# Nanobody replacements against an Amycolatopsis WXG100 protein

The binder covers a mostly helical surface of a WXG100 family type VII secretion target from Amycolatopsis. Small, hydrophobic and charged side chains mingle on two helical stretches, joined by a short loop. Every structure and binding outcome here is computed, and none comes from an assay.

Target sequence: MDASPDGGTEAAATTFAARAQEATRNLYRQASGLDGGGGLGSAAEVSEVLASLRLLTENVGRSLPELGAWLERRMCAGDLPQREFDAITRSVFDAASALARAQNLTMQLSQELGAAEVASRELMA

Starting nanobody: QVQLVESGGGLVQAGGSLRLSCAASGSPISNLWVGWYRQAPGKQRDFLAVIFLFGGTYYADSVKGRFTISRDNAKNTAYLQMNSLKVEDTAVYYCAARDAFNRGYEYWGQGTQVTVSS

Predicted starting complex, target first:
């Protein structure tokens, strides 16, 4: 299952990642009141933002294994050396292992955002 | 600490099959790159196969189509299925692993002898 990157158009994955980065930056500006942001208006709004951030975190967590798998398969795209683990396999391992650890952290983050959402709903009563 | 224990080696006639096992402890095998290597007397150690964190596999040309690496997460064990064995496959076979959650360490098993007779 290979991604199909090319240089003829900007890769759709990078465009979506950039949009996510900008959207979350705008969330920070809105919530903090910076640059003309209005701040947050209610516990309900906070709860809705937390629910959306939980889903965002889950989607990040689903994407990380796909990136890791792509990197691992890319290592196999040509005739790799018939030798022990070498410097190039070490670099791919470092990247893939960091993505595996990051995926574990997104699970934990999603759980904590869920707990925050539940608790914030109590403020609406 | 990850510990690796190979088993399943032995004497087999050319054309036969063996399955080697690499039992891991200290970490879930799904957190490991697991590779198989072999070393014949007087030769350098040769890479054979690897199974990656996200399930992909890669094989040396000398064993493609004859050897298959796999893992069983429930048994915390990786396997090397070796078919169509040749006398030149005679060697000590080793498994090795790198742990995604204990960076900087490469772990090796003790080795298991495979002898292919004509």

Residues are numbered sequentially along each chain, not by an antibody scheme. Each mutant is built on and compared with the template, meaning the best design so far, and all replacements are in the binder.

## L53N

L53, in CDR2, rests on target A96 and S97, and its backbone hydrogen-bonds to target E72. Does L53N improve binding?

Prediction: No, it makes binding worse.

The mutant has no reliable modelled position on the target. A polar amide probably cannot replace leucine's nonpolar contact with these small residues.

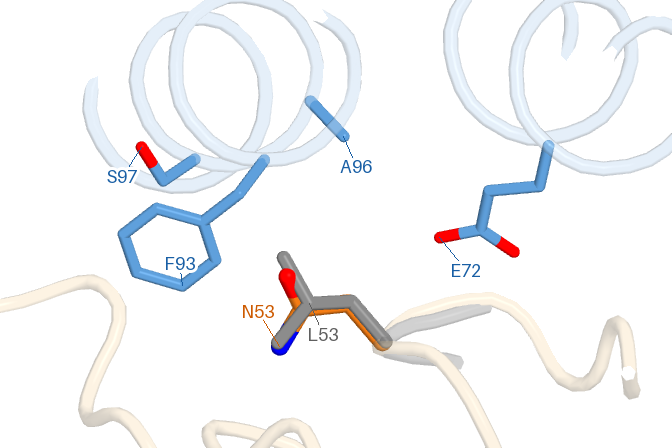
L53N near target E72, F93, A96 and S97, with the old side chain gray, the new one orange and target residues blue. Here and below, any dashes link polar atoms that lie close in one sampled model; the discussion ignores those that don't recur across predictions.

## F52W

F52, in CDR2, lies against target E72 and M75. True or false: the F52W mutant binds less tightly than the template.

Prediction: False; binding is roughly equal, and the template stays.

Tryptophan meets target E72, C76, T89 and V92, and the backbones of binder G55 and G56 bond to E72. However, the contact with M75 disappears and binder W33 leaves V92, so gains and losses may cancel.

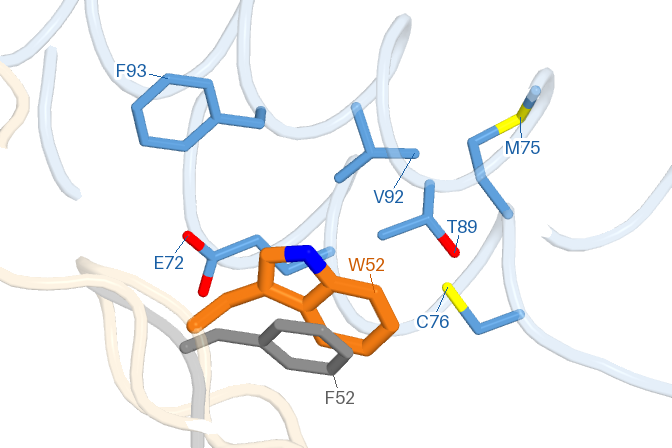
F52W among target E72, M75, C76, T89 and V92.

## W33R

W33, in CDR1, touches target T89, V92 and F93. Does W33R favour binding or disfavour it?

Prediction: It favours binding, and this mutant becomes the template.

Arginine keeps only F93. Binder F52 shifts from target M75 to T89 and V92, while binder G55 gains a backbone hydrogen bond to target E72. Removing the bulky indole may let CDR2 settle better.

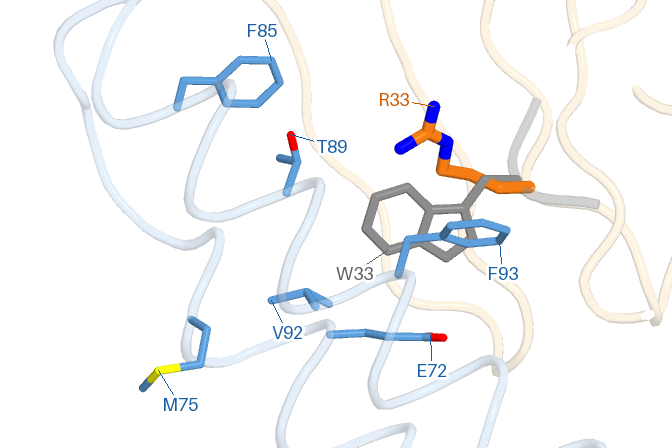
W33R near target T89, V92 and F93.

## A100M and F101Y

In CDR3, binder A100 touches target S97 and bonds through its backbone to target R101. Binder F101 contacts target A100, R101 and N104. Suppose A100M and F101Y are introduced together. What happens to binding?

Prediction: It likely improves, and both replacements enter the template.

Methionine keeps alanine's contacts and reaches target A100 and R101 as well. Tyrosine stays against R101 and hydrogen-bonds to N104, while binder R103 gains target F93 and S97. Added nonpolar reach and the new hydroxyl could both help, but their effects are not separated.

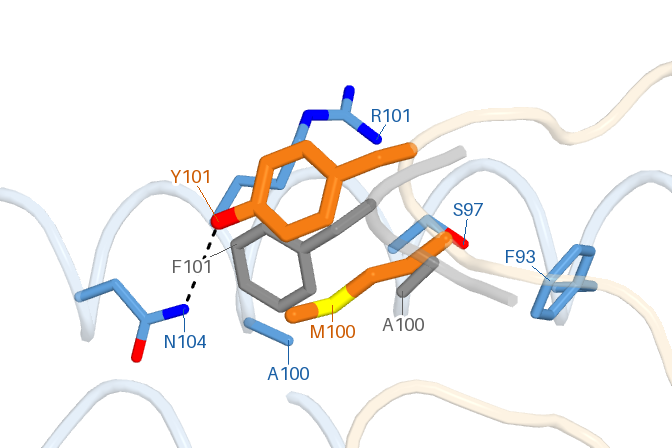
A100M and F101Y beside target S97, A100, R101 and N104.

## F54N and M100Q

F54, in CDR2, nestles among target P65, G68, A69, E72, A96, L99 and A100. Binder M100 lies along target S97, A100 and R101. Would F54N with M100Q strengthen the grip?

Prediction: No, it weakens the grip greatly.

No dependable bound arrangement emerges. Both replacements put amides where hydrophobic side chains fit, a plausible cost that cannot be assigned to either alone.

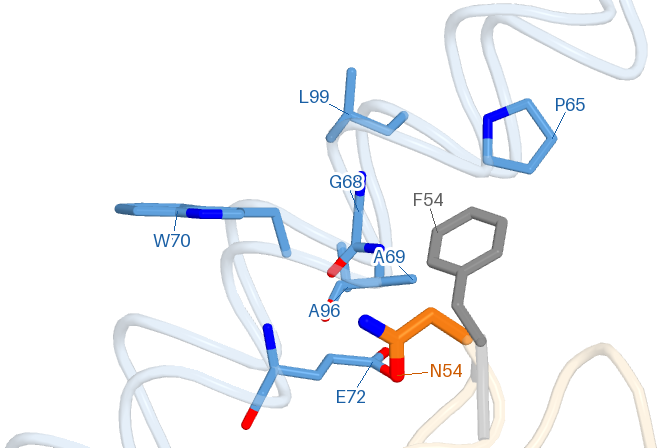
F54N, overlaid on the template's pose, near target P65, G68, A69, E72 and A96.

## L53T

Binder L53 now touches target F93 as well as A96 and S97. Does L53T improve binding?

Prediction: No, it makes binding much worse.

The mutant's placement is uncertain. Threonine, like asparagine, is smaller and more polar than leucine, and probably leaves this patch poorly covered.

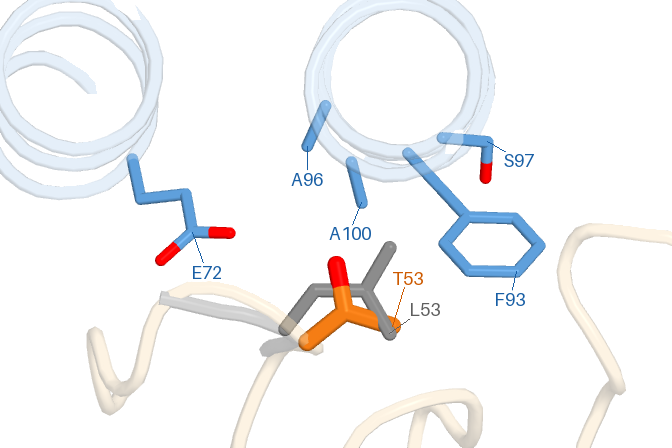
L53T, overlaid on the template's pose, near target F93, A96 and S97.

## Y58N and Y101F

Y58, in CDR2, contacts target M75, C76 and F85. Binder Y101 touches target R101 and hydrogen-bonds to N104. True or false: the mutant with Y58N and Y101F binds less tightly than the template.

Prediction: True, it binds less tightly.

Asparagine keeps C76 and F85 and bonds to the C76 backbone, but loses M75. Phenylalanine keeps R101 but has no hydroxyl for N104. Either loss could explain the decline.

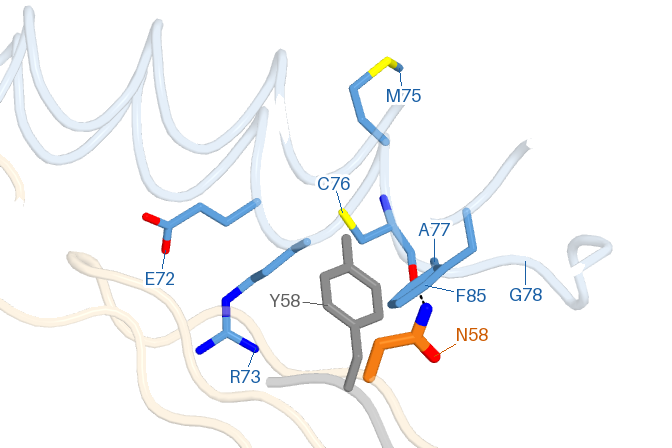
Y58N beside target M75, C76 and F85.

## F54L

Binder F54 sits between the helices, with target G68 and A69 on one side and A96 and A100 on the other. Does F54L favour binding or disfavour it?

Prediction: It strongly disfavours binding.

The mutant finds no convincing pose. Leucine is hydrophobic too, so this site seems to need more than that, probably a broad, flat ring to cover its small residues.

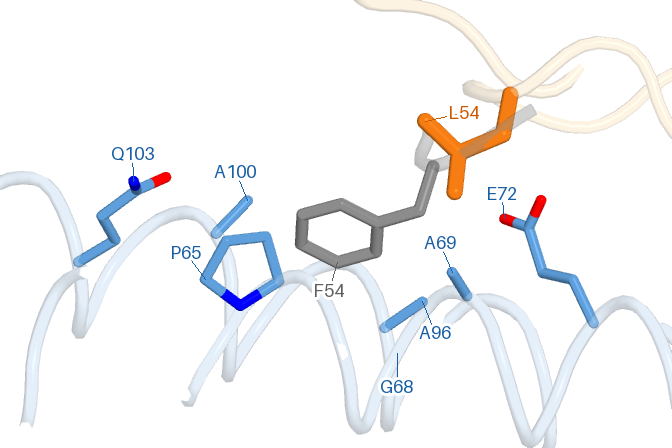
F54L near target P65, G68, A69, A96 and A100.

## G104D

G104, in CDR3, makes no lasting contact with the target. Suppose G104D is introduced. What happens to binding?

Prediction: Probably little changes, and the template stays.

Aspartate also remains off the interface, which may explain the tolerance. Elsewhere, binder F52 touches target C76 and binder K64 forms a salt bridge with target D79, without evident benefit.

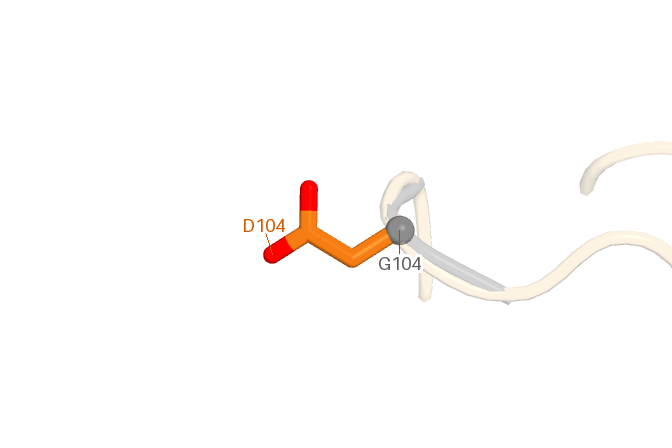
G104D, with no target residue close enough to draw.

## G56A

G56, in CDR2, makes a backbone hydrogen bond to target E72. Would G56A strengthen the grip?

Prediction: Yes, it strengthens binding, and this mutant becomes the template.

Alanine keeps that bond and adds contact with target E72, R73 and C76. Farther away, binder R33 forms a salt bridge with target D86, and framework residues R45 and F47 make backbone hydrogen bonds with target Q82. Binder F47 leaves target F85, and F52 leaves V92. The methyl group may fill a small gap and adjust how the whole nanobody sits.

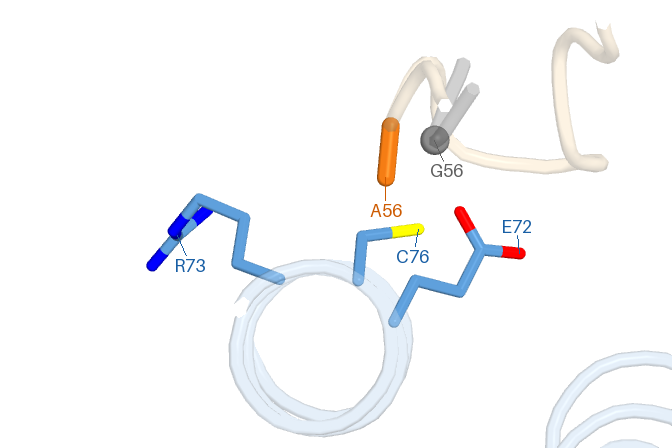
G56A beside target E72, R73 and C76.

## F52M and F54N

Binder F52 now contacts target E72, M75, C76, L80, F85 and T89, while F54 still sits between the helices. Do F52M and F54N together improve binding?

Prediction: No, they make binding much worse.

The modelled complex has no trustworthy arrangement. Losing both rings probably strips CDR2 of much of its fit, though this mutant cannot divide the blame.

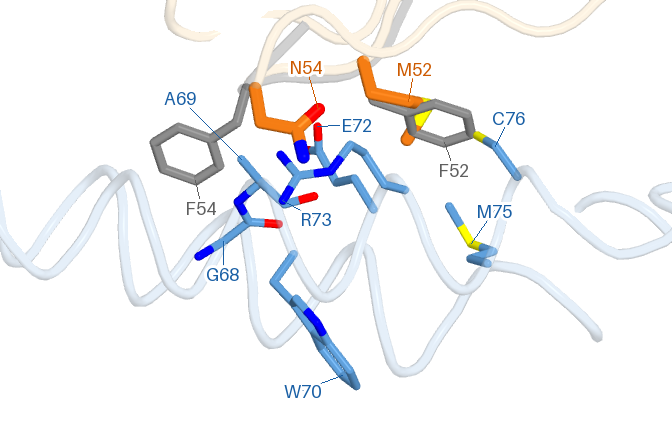
F52M and F54N, overlaid on the template's pose, near target G68, A69, E72, M75 and C76.

## A56Y

Binder A56 fits against target E72, R73 and C76. True or false: the A56Y mutant binds less tightly than the template.

Prediction: True, it binds far less tightly.

Tyrosine keeps these neighbours and adds target A69, but loses the backbone bond to E72. The binder's R33 salt bridge to D86 and its framework bonds to Q82 also vanish. The large ring probably pushes the nanobody out of position.

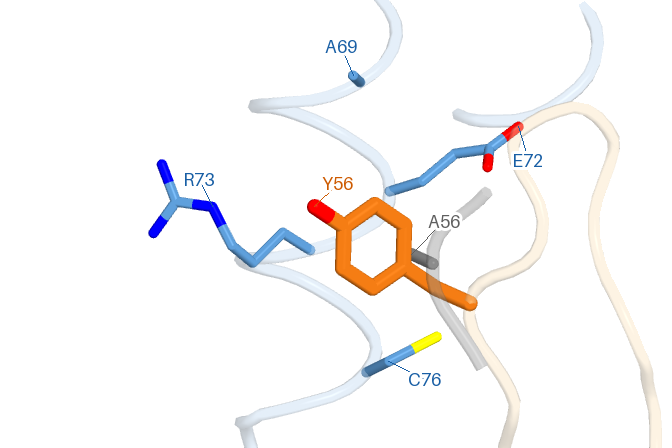
A56Y beside target A69, E72, R73 and C76.

## F52M

Binder F52 reaches from target E72 across L80 to F85 and T89. Does F52M alone favour binding or disfavour it?

Prediction: It strongly disfavours binding.

Methionine keeps E72 and M75 and gains F93, but gives up C76, L80, F85 and T89. Binder R33 trades its D86 salt bridge for a hydrogen bond to T89, and the Q82 bonds disappear. Since tryptophan is tolerated in an earlier template, aromatic bulk seems to matter here.

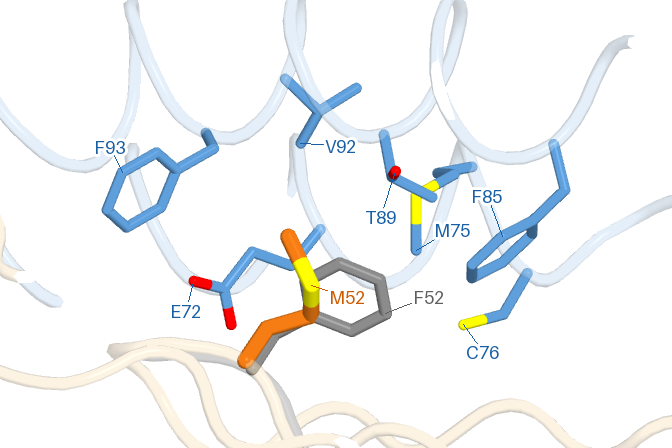
F52M among target E72, M75, C76, F85, T89 and F93.

## A56V

Binder A56 touches target E72 and R73 with its neighbour C76, and its backbone bonds to E72. Suppose A56V is introduced. What happens to binding?

Prediction: Probably little changes, and the template stays.

Valine touches the same residues, and binder R33 gains a hydrogen bond to target T89, but positions 55 and 56 lose their backbone bonds to E72. Unlike tyrosine, valine preserves the links to D86 and Q82, suggesting room for modest bulk.

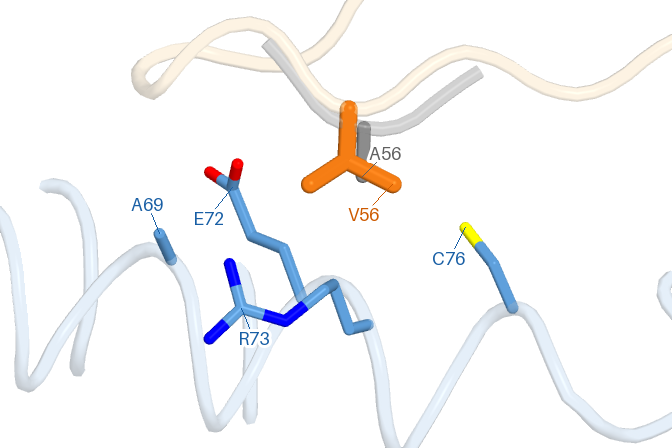
A56V beside target E72, R73 and C76.

## Y58W

Binder Y58 now lies against target C76, D79 and L80, and hydrogen-bonds to the L80 backbone. Would Y58W strengthen the grip?

Prediction: No, it weakens the grip greatly.

Tryptophan touches C76 and F85 but loses the target loop's D79 and L80. The R33 salt bridge to D86 and the framework bonds to Q82 go too. Tyrosine's shape and hydroxyl appear to suit this loop better than a larger ring does.

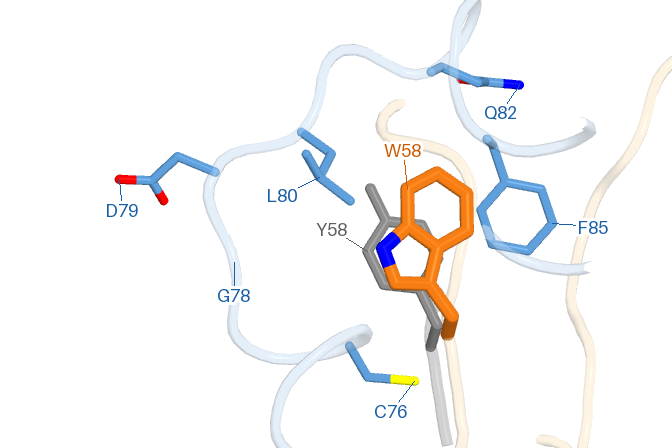
Y58W near target C76, D79, L80, Q82 and F85.

## L53G

Binder L53 still covers target F93, A96 and S97. Does L53G improve binding?

Prediction: No, it makes binding much worse.

No credible pose is found. Glycine removes the side chain and may loosen CDR2. Together with asparagine and threonine, it points to a need for leucine's nonpolar bulk.

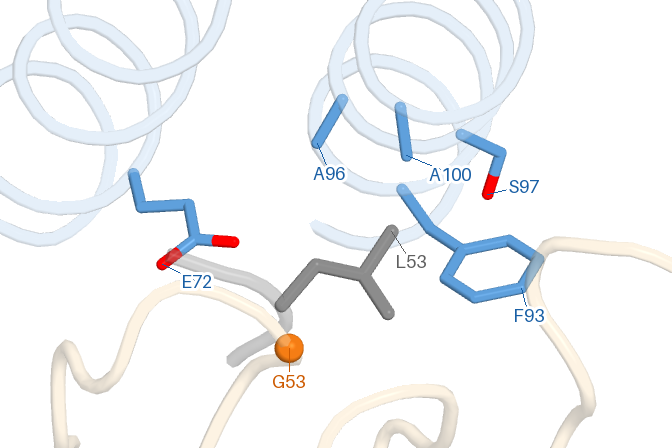
L53G near target F93, A96 and S97.

## R33Y and R98S

Binder R33 in CDR1 and R98 in CDR3 each touch target F93 and form a salt bridge with D86. True or false: the mutant with R33Y and R98S binds less tightly than the template.

Prediction: True, it binds far less tightly.

Both new residues still touch F93, but neither pairs with D86. Binder R45 also loses target Q82, and R103 loses S97. Removing the positive charges beside D86 is a likely cause, although neither replacement is tested alone.

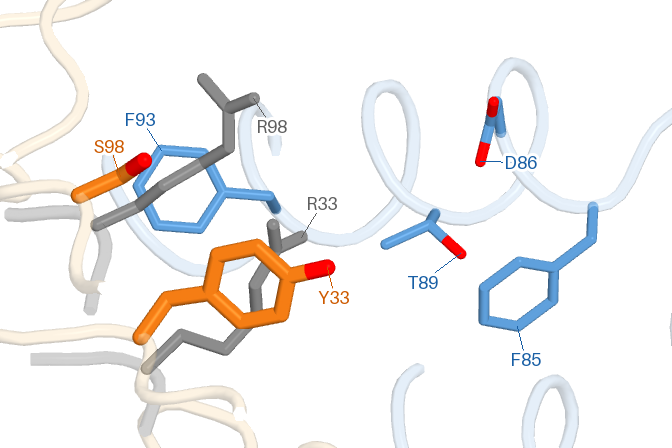
R33Y and R98S near target F85, D86, T89 and F93.

## The resulting design

The best design is the G56A mutant, which also carries W33R, A100M and F101Y. It has a confidently modelled interface and is predicted to bind far better than the starting nanobody.

Final sequence: QVQLVESGGGLVQAGGSLRLSCAASGSPISNLRVGWYRQAPGKQRDFLAVIFLFGATYYADSVKGRFTISRDNAKNTAYLQMNSLKVEDTAVYYCAARDMYNRGYEYWGQGTQVTVSS

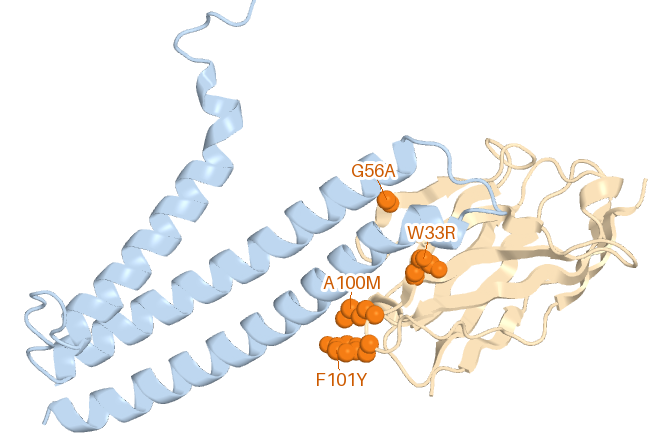
The final complex, with the target pale blue, the binder pale orange and side chains that differ from the start as orange spheres.

## What this target wants

The predictions favour a hydrophobic CDR2 whose backbone hydrogen-bonds to target E72. Position 52 suits an aromatic ring near target M75 and F85, 53 a leucine over F93 and A96, and 54 a phenylalanine between the helices. Position 56 suits alanine and tolerates valine, while 58 suits a tyrosine reaching the L80 backbone.

Around this core, the predictions favour arginines at 33 and 98 facing target D86. They also favour methionine at 100 with tyrosine at 101, supported as a pair, along target S97, R101 and N104.

The changes to avoid, as modelled, are small or polar residues at 53, loss of the ring at 52 or 54, a large ring at 56, tryptophan at 58 and joint removal of the arginines at 33 and 98. Several of these also break distant contacts with target Q82 and D86, so each replacement is best judged across the whole interface.